# Recognition of a Moritella acylphosphatase by an antibody Fv

A surface that mixes hydrocarbon with charge sets an antibody a double problem: covering nonpolar side chains also tends to strip water from their charged neighbors. The site considered here, on acylphosphatase from Moritella, is such a surface. Isoleucine and tryptophan share a helix with acidic and basic residues, and the chain continues through a loop into a strand.

Target sequence: MSQQGNQIIVHGRVQMVGFRYATAQQALQLGLTGHAINLKNGDVEVQIFGDKTELDKLIIWLREGPDTAQVDALEISALDYKMLSSFTQG

Starting Fv, heavy-chain and light-chain variable domains: VH: EVQLVQSGAEVKKPGESLKISCKGSGYDFPVQFIGWVRQMPGKGLEWMGIINADFGALRYSPSFQGQVTISADKSITTAYLQWSSLKASDTAMYYCARKALIGDTVIVDLWGQGTLVTVSS VL: DIVMTQTPLSSPVTLGQPASISCRSSQSLNKPLRKIRLSWLQQRPGQPPRLLIYEASNRFSGVPDRFSGSGAGTDFTLKISRVEAEDVGVYYCMQDLKRPPTFGGGTKVEIK

Predicted starting complex, target first:
Amino acid sequence: MSQQGNQIIVHGRVQMVGFRYATAQQALQLGLTGHAINLKNGDVEVQIFGDKTELDKLIIWLREGPDTAQVDALEISALDYKMLSSFTQG
Amino acid sequence: EVQLVQSGAEVKKPGESLKISCKGSGYDFPVQFIGWVRQMPGKGLEWMGIINADFGALRYSPSFQGQVTISADKSITTAYLQWSSLKASDTAMYYCARKALIGDTVIVDLWGQGTLVTVSS
Amino acid sequence: DIVMTQTPLSSPVTLGQPASISCRSSQSLNKPLRKIRLSWLQQRPGQPPRLLIYEASNRFSGVPDRFSGSGAGTDFTLKISRVEAEDVGVYYCMQDLKRPPTFGGGTKVEIK
């Protein structure tokens, strides 16, 4: 099983609506490490590292997001794997 | 082969209950979202709602909130659409559709064959 | 809700001739990242919809190259360069930018 990474820039009404918390809960359930942090422009940056199957599961979830958020678009790019111990909210 | 197979056509009377099904196979069903779409006779398509069995996400389009129930059973890879009391105006074709990650984008890429529901006195 | 308006409602076409279908959205569909959240669907008589075009211009796997999509912002076009008998059906545009996803009213393509 190859370890990989993705960065996802999440556009929409995604700050101050519990989005980073919900993302962290999903990532931990899938065994993924990384972070979800608010960006100054109103977007959320998500970085995830782990197995490709679990990365894809989180990406599909991110397009819908929690009930309190409105996700307009995802920008998905590849990252080299990075060994981290947890998933954090910035 | 990846497919969505729906339960067969139904003929019902007003006031009766109904639950129709959409079984996914050939892919990791609990991960993907399943949506339900109504097509009234001779009309266009209307998105009714969407569910994901794995993390329990469930959303209805506003005009369908409180009108139907969408559910899923991940153990048999099946999504459901149900009515507690059918109306004649529920007569329509009902499709399920999958929202999936294709390449680097999330799109609706697969449709079930449809379930015709006829509600008449 | 984002309103999707299709024209024409019906497009009778001579076999082998082109067809052009327009879709207009009430809001821009290419916010942000230049991802355009517009799809085109084909519904042949008696069949479920199937995906033809996603992100305004990308043909889905297995779709013939006589189908092409174009447009940005609020105005989109589906073209069939040479209509064949199997192209008879109703074509829908669909947006998936804002909840709920919404569809155009459909354009019926017929051989005259």

Every structure described here, and every verdict on whether a mutation strengthened, weakened or preserved binding, came from computation rather than measurement. Each round was compared with the parent sequence, meaning the best design up to that point. Residues are numbered sequentially along each chain, not by an antibody convention.

## 1. Light-chain D96Q and K98T

The light-chain mutations D96Q and K98T together scored below the parent sequence. In the starting CDR-L3, D96 made a backbone hydrogen bond with target R63, and K98 formed a salt bridge with target D72. The variant could not be placed reliably on the target, so its contacts were unknown. Short, neutral threonine cannot keep a salt bridge, a plausible cost, but the effects of the two mutations were not separated.

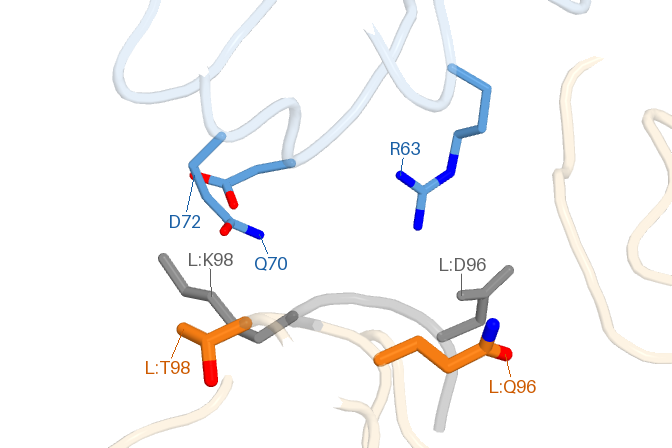
Light-chain K98T and D96Q are shown with target R63, Q70 and D72, with old side chains in gray, new ones in orange and target residues in blue. The close-ups each come from a single predicted structure, whose polar contacts are dashed; the text goes by what most predictions agree on, which may be fewer bonds.

## 2. Heavy-chain R59K and V106P

With heavy-chain R59K and V106P, predicted binding was weaker. In CDR-H2, R59 had formed salt bridges with target E64 and D67 and hydrogen bonds to the backbone of G65 and P66. In CDR-H3, V106 had rested against target R63. No dependable model of the new complex emerged. Lysine keeps the charge but lacks arginine's broad array of hydrogen-bond donors, while proline restricts a loop's backbone; either could have been responsible.

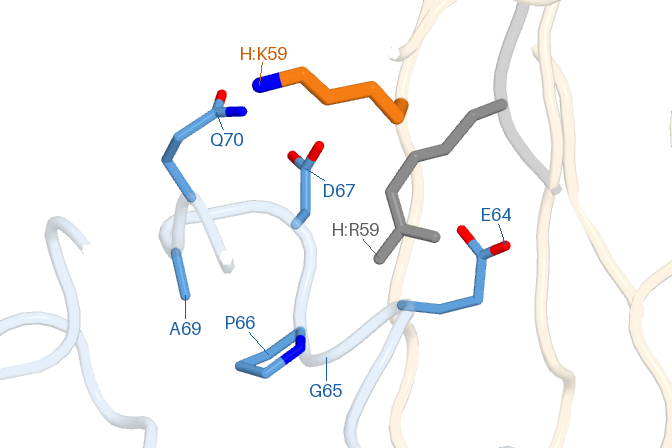
Heavy-chain R59K is shown with target E64, G65, P66, D67, A69 and Q70.

## 3. Light-chain R99D

Light-chain R99D was computed to be unfavorable. This CDR-L3 arginine had paired with the carboxylate of target E64 and hydrogen-bonded to the backbone of E64 and A69. The variant's binding geometry was uncertain, but an aspartate side chain cannot donate those hydrogen bonds and would probably be repelled by the glutamate.

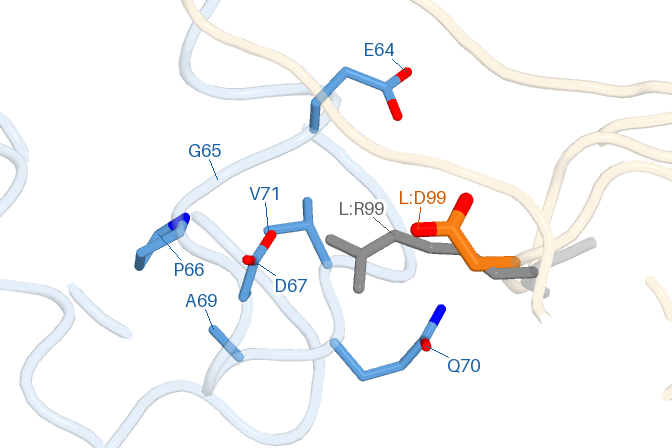
Light-chain R99D appears beside target residues including E64, G65, D67 and A69.

## 4. Light-chain L33Q

Light-chain L33Q left computed binding essentially unchanged, and the parent sequence was retained. Leucine in CDR-L1 had lain against target H11 and E75, whereas glutamine only grazed E75. Since that packing could be given up without evident cost, it probably contributed little in this background.

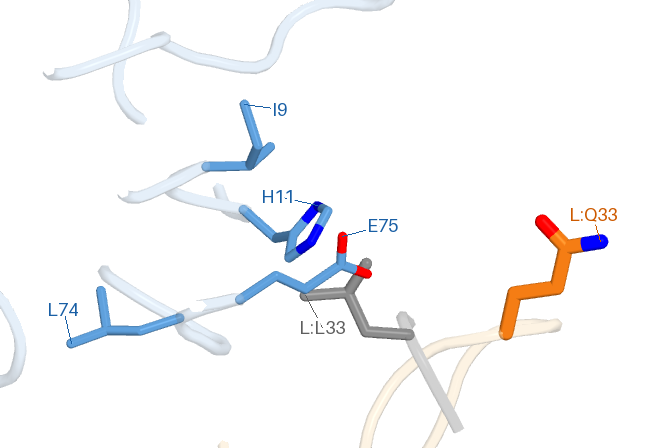
Light-chain L33Q is drawn with target I9, H11, L74 and E75.

## 5. Heavy-chain V106E

Heavy-chain V106E was predicted to destabilize the complex. Valine had touched target R63, so glutamate might have supplied a complementary charge, but the modelled arrangement was too uncertain to establish any pairing. An arginine offers a hydrocarbon stem as well as a charged tip, and a compact nonpolar neighbor may have suited it better here.

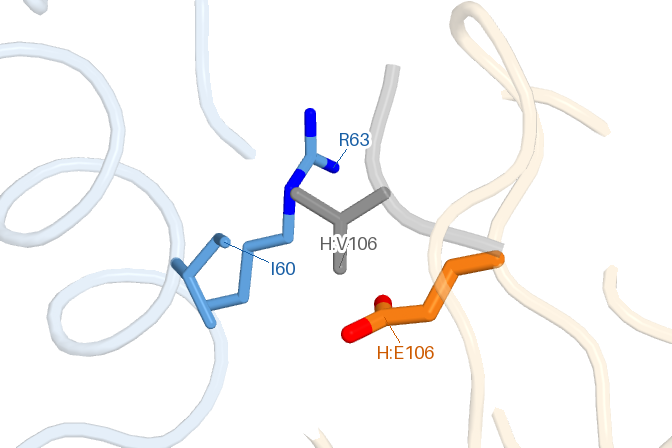
Heavy-chain V106E is shown with target I60 and R63.

## 6. Heavy-chain D104L

After heavy-chain D104L, computed binding went down. This CDR-H3 aspartate had made only marginal contact with target I76. Leucine might have seemed a natural partner for an isoleucine, yet the variant took up no well-defined position on the target. The known contacts did not explain the loss.

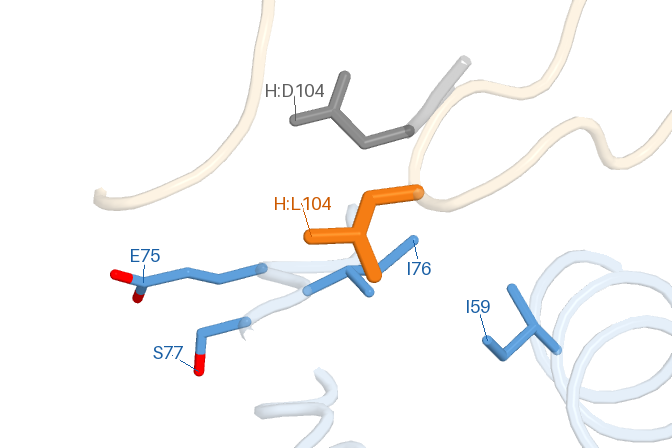
Heavy-chain D104L is laid onto the earlier design's pose, with target I59, E75, I76 and S77.

## 7. Light-chain R99T

The light-chain R99T variant scored below the parent sequence. Threonine removed the charge that had paired with target E64 and was probably too short to reach the target backbone at E64 and A69, although the new contacts could not be assigned. Unlike aspartate in round 3, it introduced no negative charge. Repulsion alone therefore could not account for both results, which pointed to the value of arginine's own interactions.

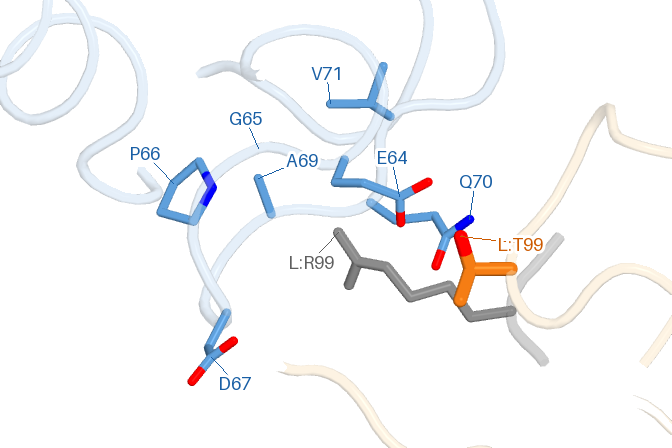
Light-chain R99T appears with target residues including E64, G65, D67 and A69.

## 8. Heavy-chain L101F

For heavy-chain L101F, predicted binding was weaker. Leucine in CDR-H3 had nestled against D56, I59 and I60 on the target helix. Phenylalanine is also nonpolar, but its ring is larger and rigid. A poor fit of shape was a reasonable inference, though there was no trustworthy structure of the variant to confirm it.

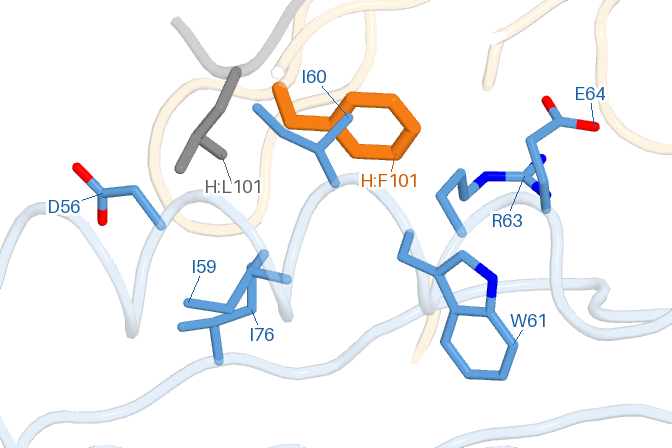
Heavy-chain L101F is superimposed on the earlier design's pose, among target residues including D56, I59, I60 and W61.

## 9. Heavy-chain D104S

Heavy-chain D104S was computed to be unfavorable, and the variant's placement was unresolved. A small polar residue had now joined a larger nonpolar one in failing to replace this aspartate. Its glancing contact with target I76 explained neither result. The carboxylate may have mattered to the conformation of CDR-H3 or to the overall balance of charge.

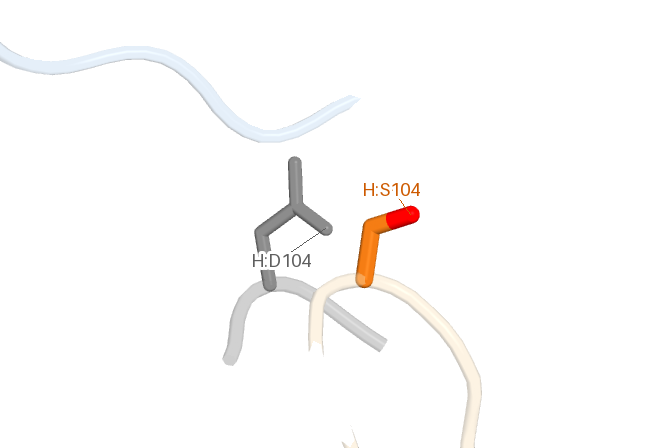
Heavy-chain D104S is shown with no target residue close enough to be drawn.

## 10. Heavy-chain F55L

Heavy-chain F55L scored above the parent sequence and was carried forward. Phenylalanine in CDR-H2 had contacted target Q26 and W61. Leucine kept W61 and met L30 in place of Q26, while heavy-chain R59 lost its hydrogen bond to the target P66 backbone. The smaller, branched side chain may have fitted the nonpolar patch formed by L30 and W61 well enough to outweigh that loss.

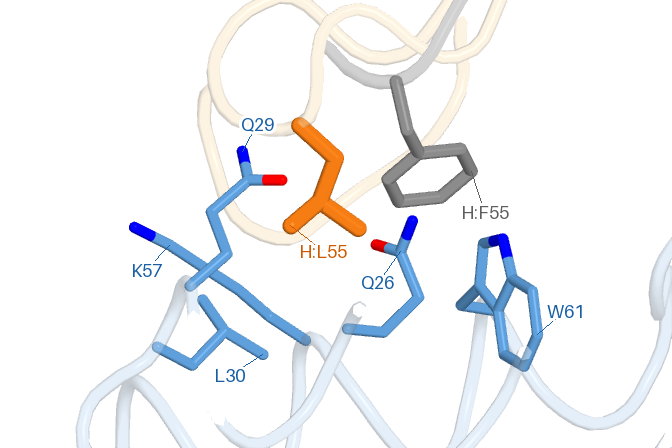
Heavy-chain F55L is drawn with target Q26, Q29, L30, K57 and W61.

## 11. Light-chain K31T

With light-chain K31T, computed binding went up by a large margin, and the mutation entered the parent sequence. Lysine in CDR-L1 had leaned on target D72 without forming a salt bridge; threonine lay against A73. Nearby, light-chain L33 gained contact with target A73, and light-chain K35 gained a hydrogen bond to the target L74 backbone. The shorter side chain seemed to let the loop as a whole settle against the target strand.

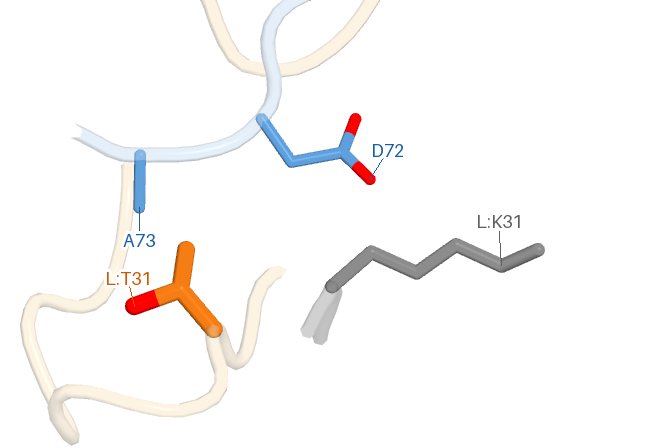
Light-chain K31T is shown beside target D72 and A73.

## 12. Heavy-chain D54S and light-chain K35I

Combining heavy-chain D54S with light-chain K35I was predicted to destabilize the complex. In CDR-H2, D54 had formed a salt bridge with target K57, despite lying near the like charge of target E54. Serine merely brushed target Q29 and K57. In CDR-L1, isoleucine gave up lysine's hydrogen bond to the target L74 backbone and scarcely reached that residue. Each mutation removed a polar interaction, so neither could be singled out.

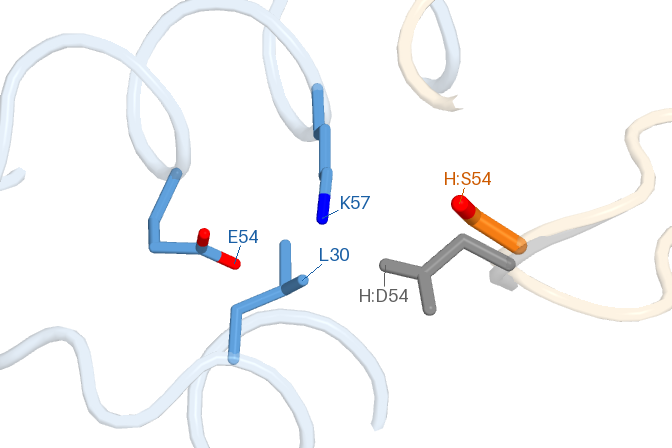
Heavy-chain D54S appears with target L30, E54 and K57.

## 13. Heavy-chain V106D

Heavy-chain V106D scored below the parent sequence. Valine had by now been in contact with both I60 and R63 of the target. Aspartate stayed against R63 and formed a salt bridge with it, but lost I60.

Other heavy-chain contacts shifted too. V31 gained packing with target I60, and R59 with target P66 and D67. However, R59 lost its salt bridge to target E64, F33 lost target W61, and L101 lost target D56. Together with round 5, this suggested that an ion pair could not repay the cost of placing a carboxylate at this partly nonpolar spot.

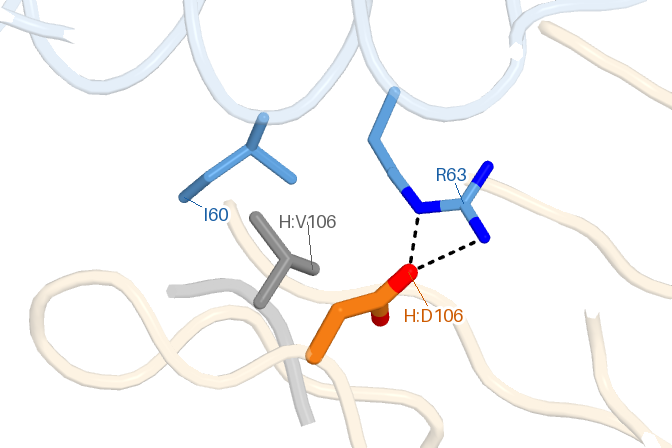
Heavy-chain V106D is drawn with target I60 and R63.

## 14. Heavy-chain Q32A

Heavy-chain Q32A was computed to be favorable and was kept. At this CDR-H1 position, glutamine and alanine alike made only faint contact with target I60, so the contacts did not account for the gain. An indirect effect on the loop was possible, since the flanking heavy-chain residues V31 and F33 both met the target helix.

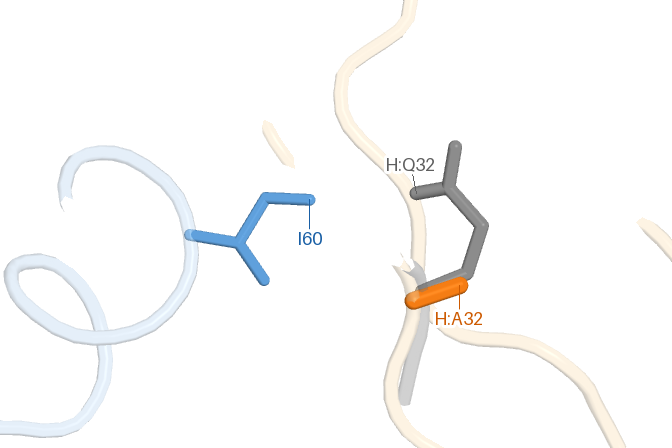
Heavy-chain Q32A is shown with target I60.

## 15. Heavy-chain D54W

Heavy-chain D54W made predicted binding weaker. Tryptophan preserved a backbone hydrogen bond with target Q29 and packing against target K57, and heavy-chain L55 gained contact with target Q26. The like-charge approach to target E54 disappeared, but so did the salt bridge with K57. That bridge had also been lost in round 12, and it appeared to be worth more than the added packing and relief of repulsion.

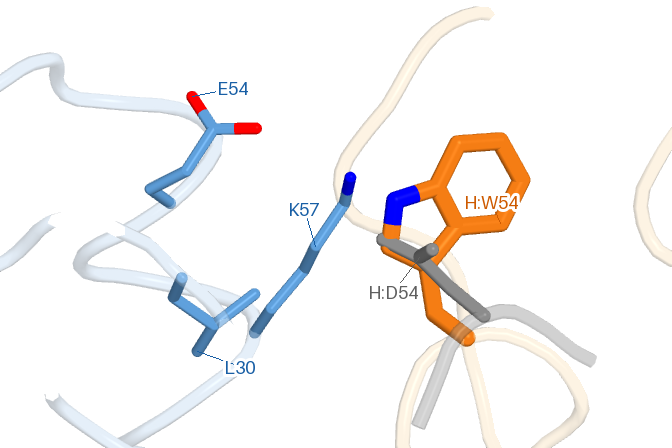
Heavy-chain D54W appears beside target L30, E54 and K57.

## 16. Heavy-chain A57V and light-chain K98R

Heavy-chain A57V and light-chain K98R together were predicted to stabilize the complex, and both were adopted. In this parent sequence, light-chain K98 lay against target Q70 but no longer paired with D72; arginine did both. Heavy-chain position 57 in CDR-H2 only skimmed target W61, before and after.

Elsewhere in the heavy chain, L55 gained a backbone hydrogen bond with target Q26 and packing against target K57 and I60, while F33 lost target W61. Heavy-chain D54 lost both its backbone hydrogen bond with target Q29 and its closeness to target E54. The restored salt bridge, the resettled CDR-H2 or both could have produced the gain, as neither mutation was tested alone.

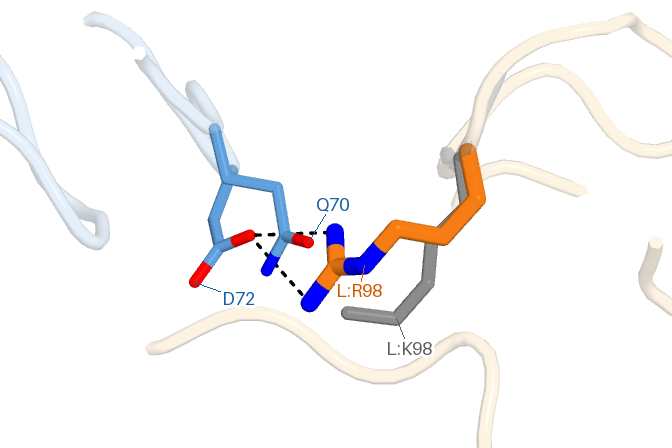
Light-chain K98R is drawn with target Q70 and D72.

## The resulting design

The best design overall was that of round 16, carrying heavy-chain Q32A, F55L and A57V with light-chain K31T and K98R. Its predicted binding was far stronger than that of the starting Fv, and its interface was modelled with confidence.

Final sequence: VH: EVQLVQSGAEVKKPGESLKISCKGSGYDFPVAFIGWVRQMPGKGLEWMGIINADLGVLRYSPSFQGQVTISADKSITTAYLQWSSLKASDTAMYYCARKALIGDTVIVDLWGQGTLVTVSS VL: DIVMTQTPLSSPVTLGQPASISCRSSQSLNTPLRKIRLSWLQQRPGQPPRLLIYEASNRFSGVPDRFSGSGAGTDFTLKISRVEAEDVGVYYCMQDLRRPPTFGGGTKVEIK

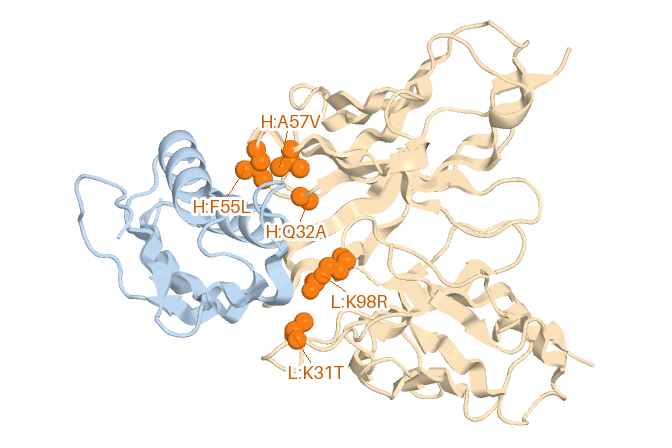
The whole final complex is shown with the target in pale blue, the binder in pale orange and the side chains that differ from the start as orange spheres.

## What this target asks of a binder

The predictions favored positive side chains around the acidic end of the target helix and the segment after it. Heavy-chain R59 and K99 and light-chain R99 converged on target E64, with R59 also reaching target D67 and light-chain R98 pairing with target D72. The evidence was clearest for light-chain R99, where both an acidic and a neutral replacement were unfavorable.

On the helices, the predictions favored aliphatic residues of moderate size: heavy-chain L55 against target L30 and W61, L101 against target D56 and I59, and V106 against target I60 and R63. They also preferred aspartate at heavy-chain 54, opposite target K57, and alanine over glutamine at heavy-chain 32. Along the strand, compact threonine at light-chain 31 gave the largest computed gain, while light-chain 33 tolerated glutamine when tested before that change.

The changes to avoid, by the same predictions, were aromatic bulk at heavy-chain 54, 55 or 101, a carboxylate at heavy-chain 106 despite the nearby target arginine, and replacement of heavy-chain D104, however little it appeared to touch the target.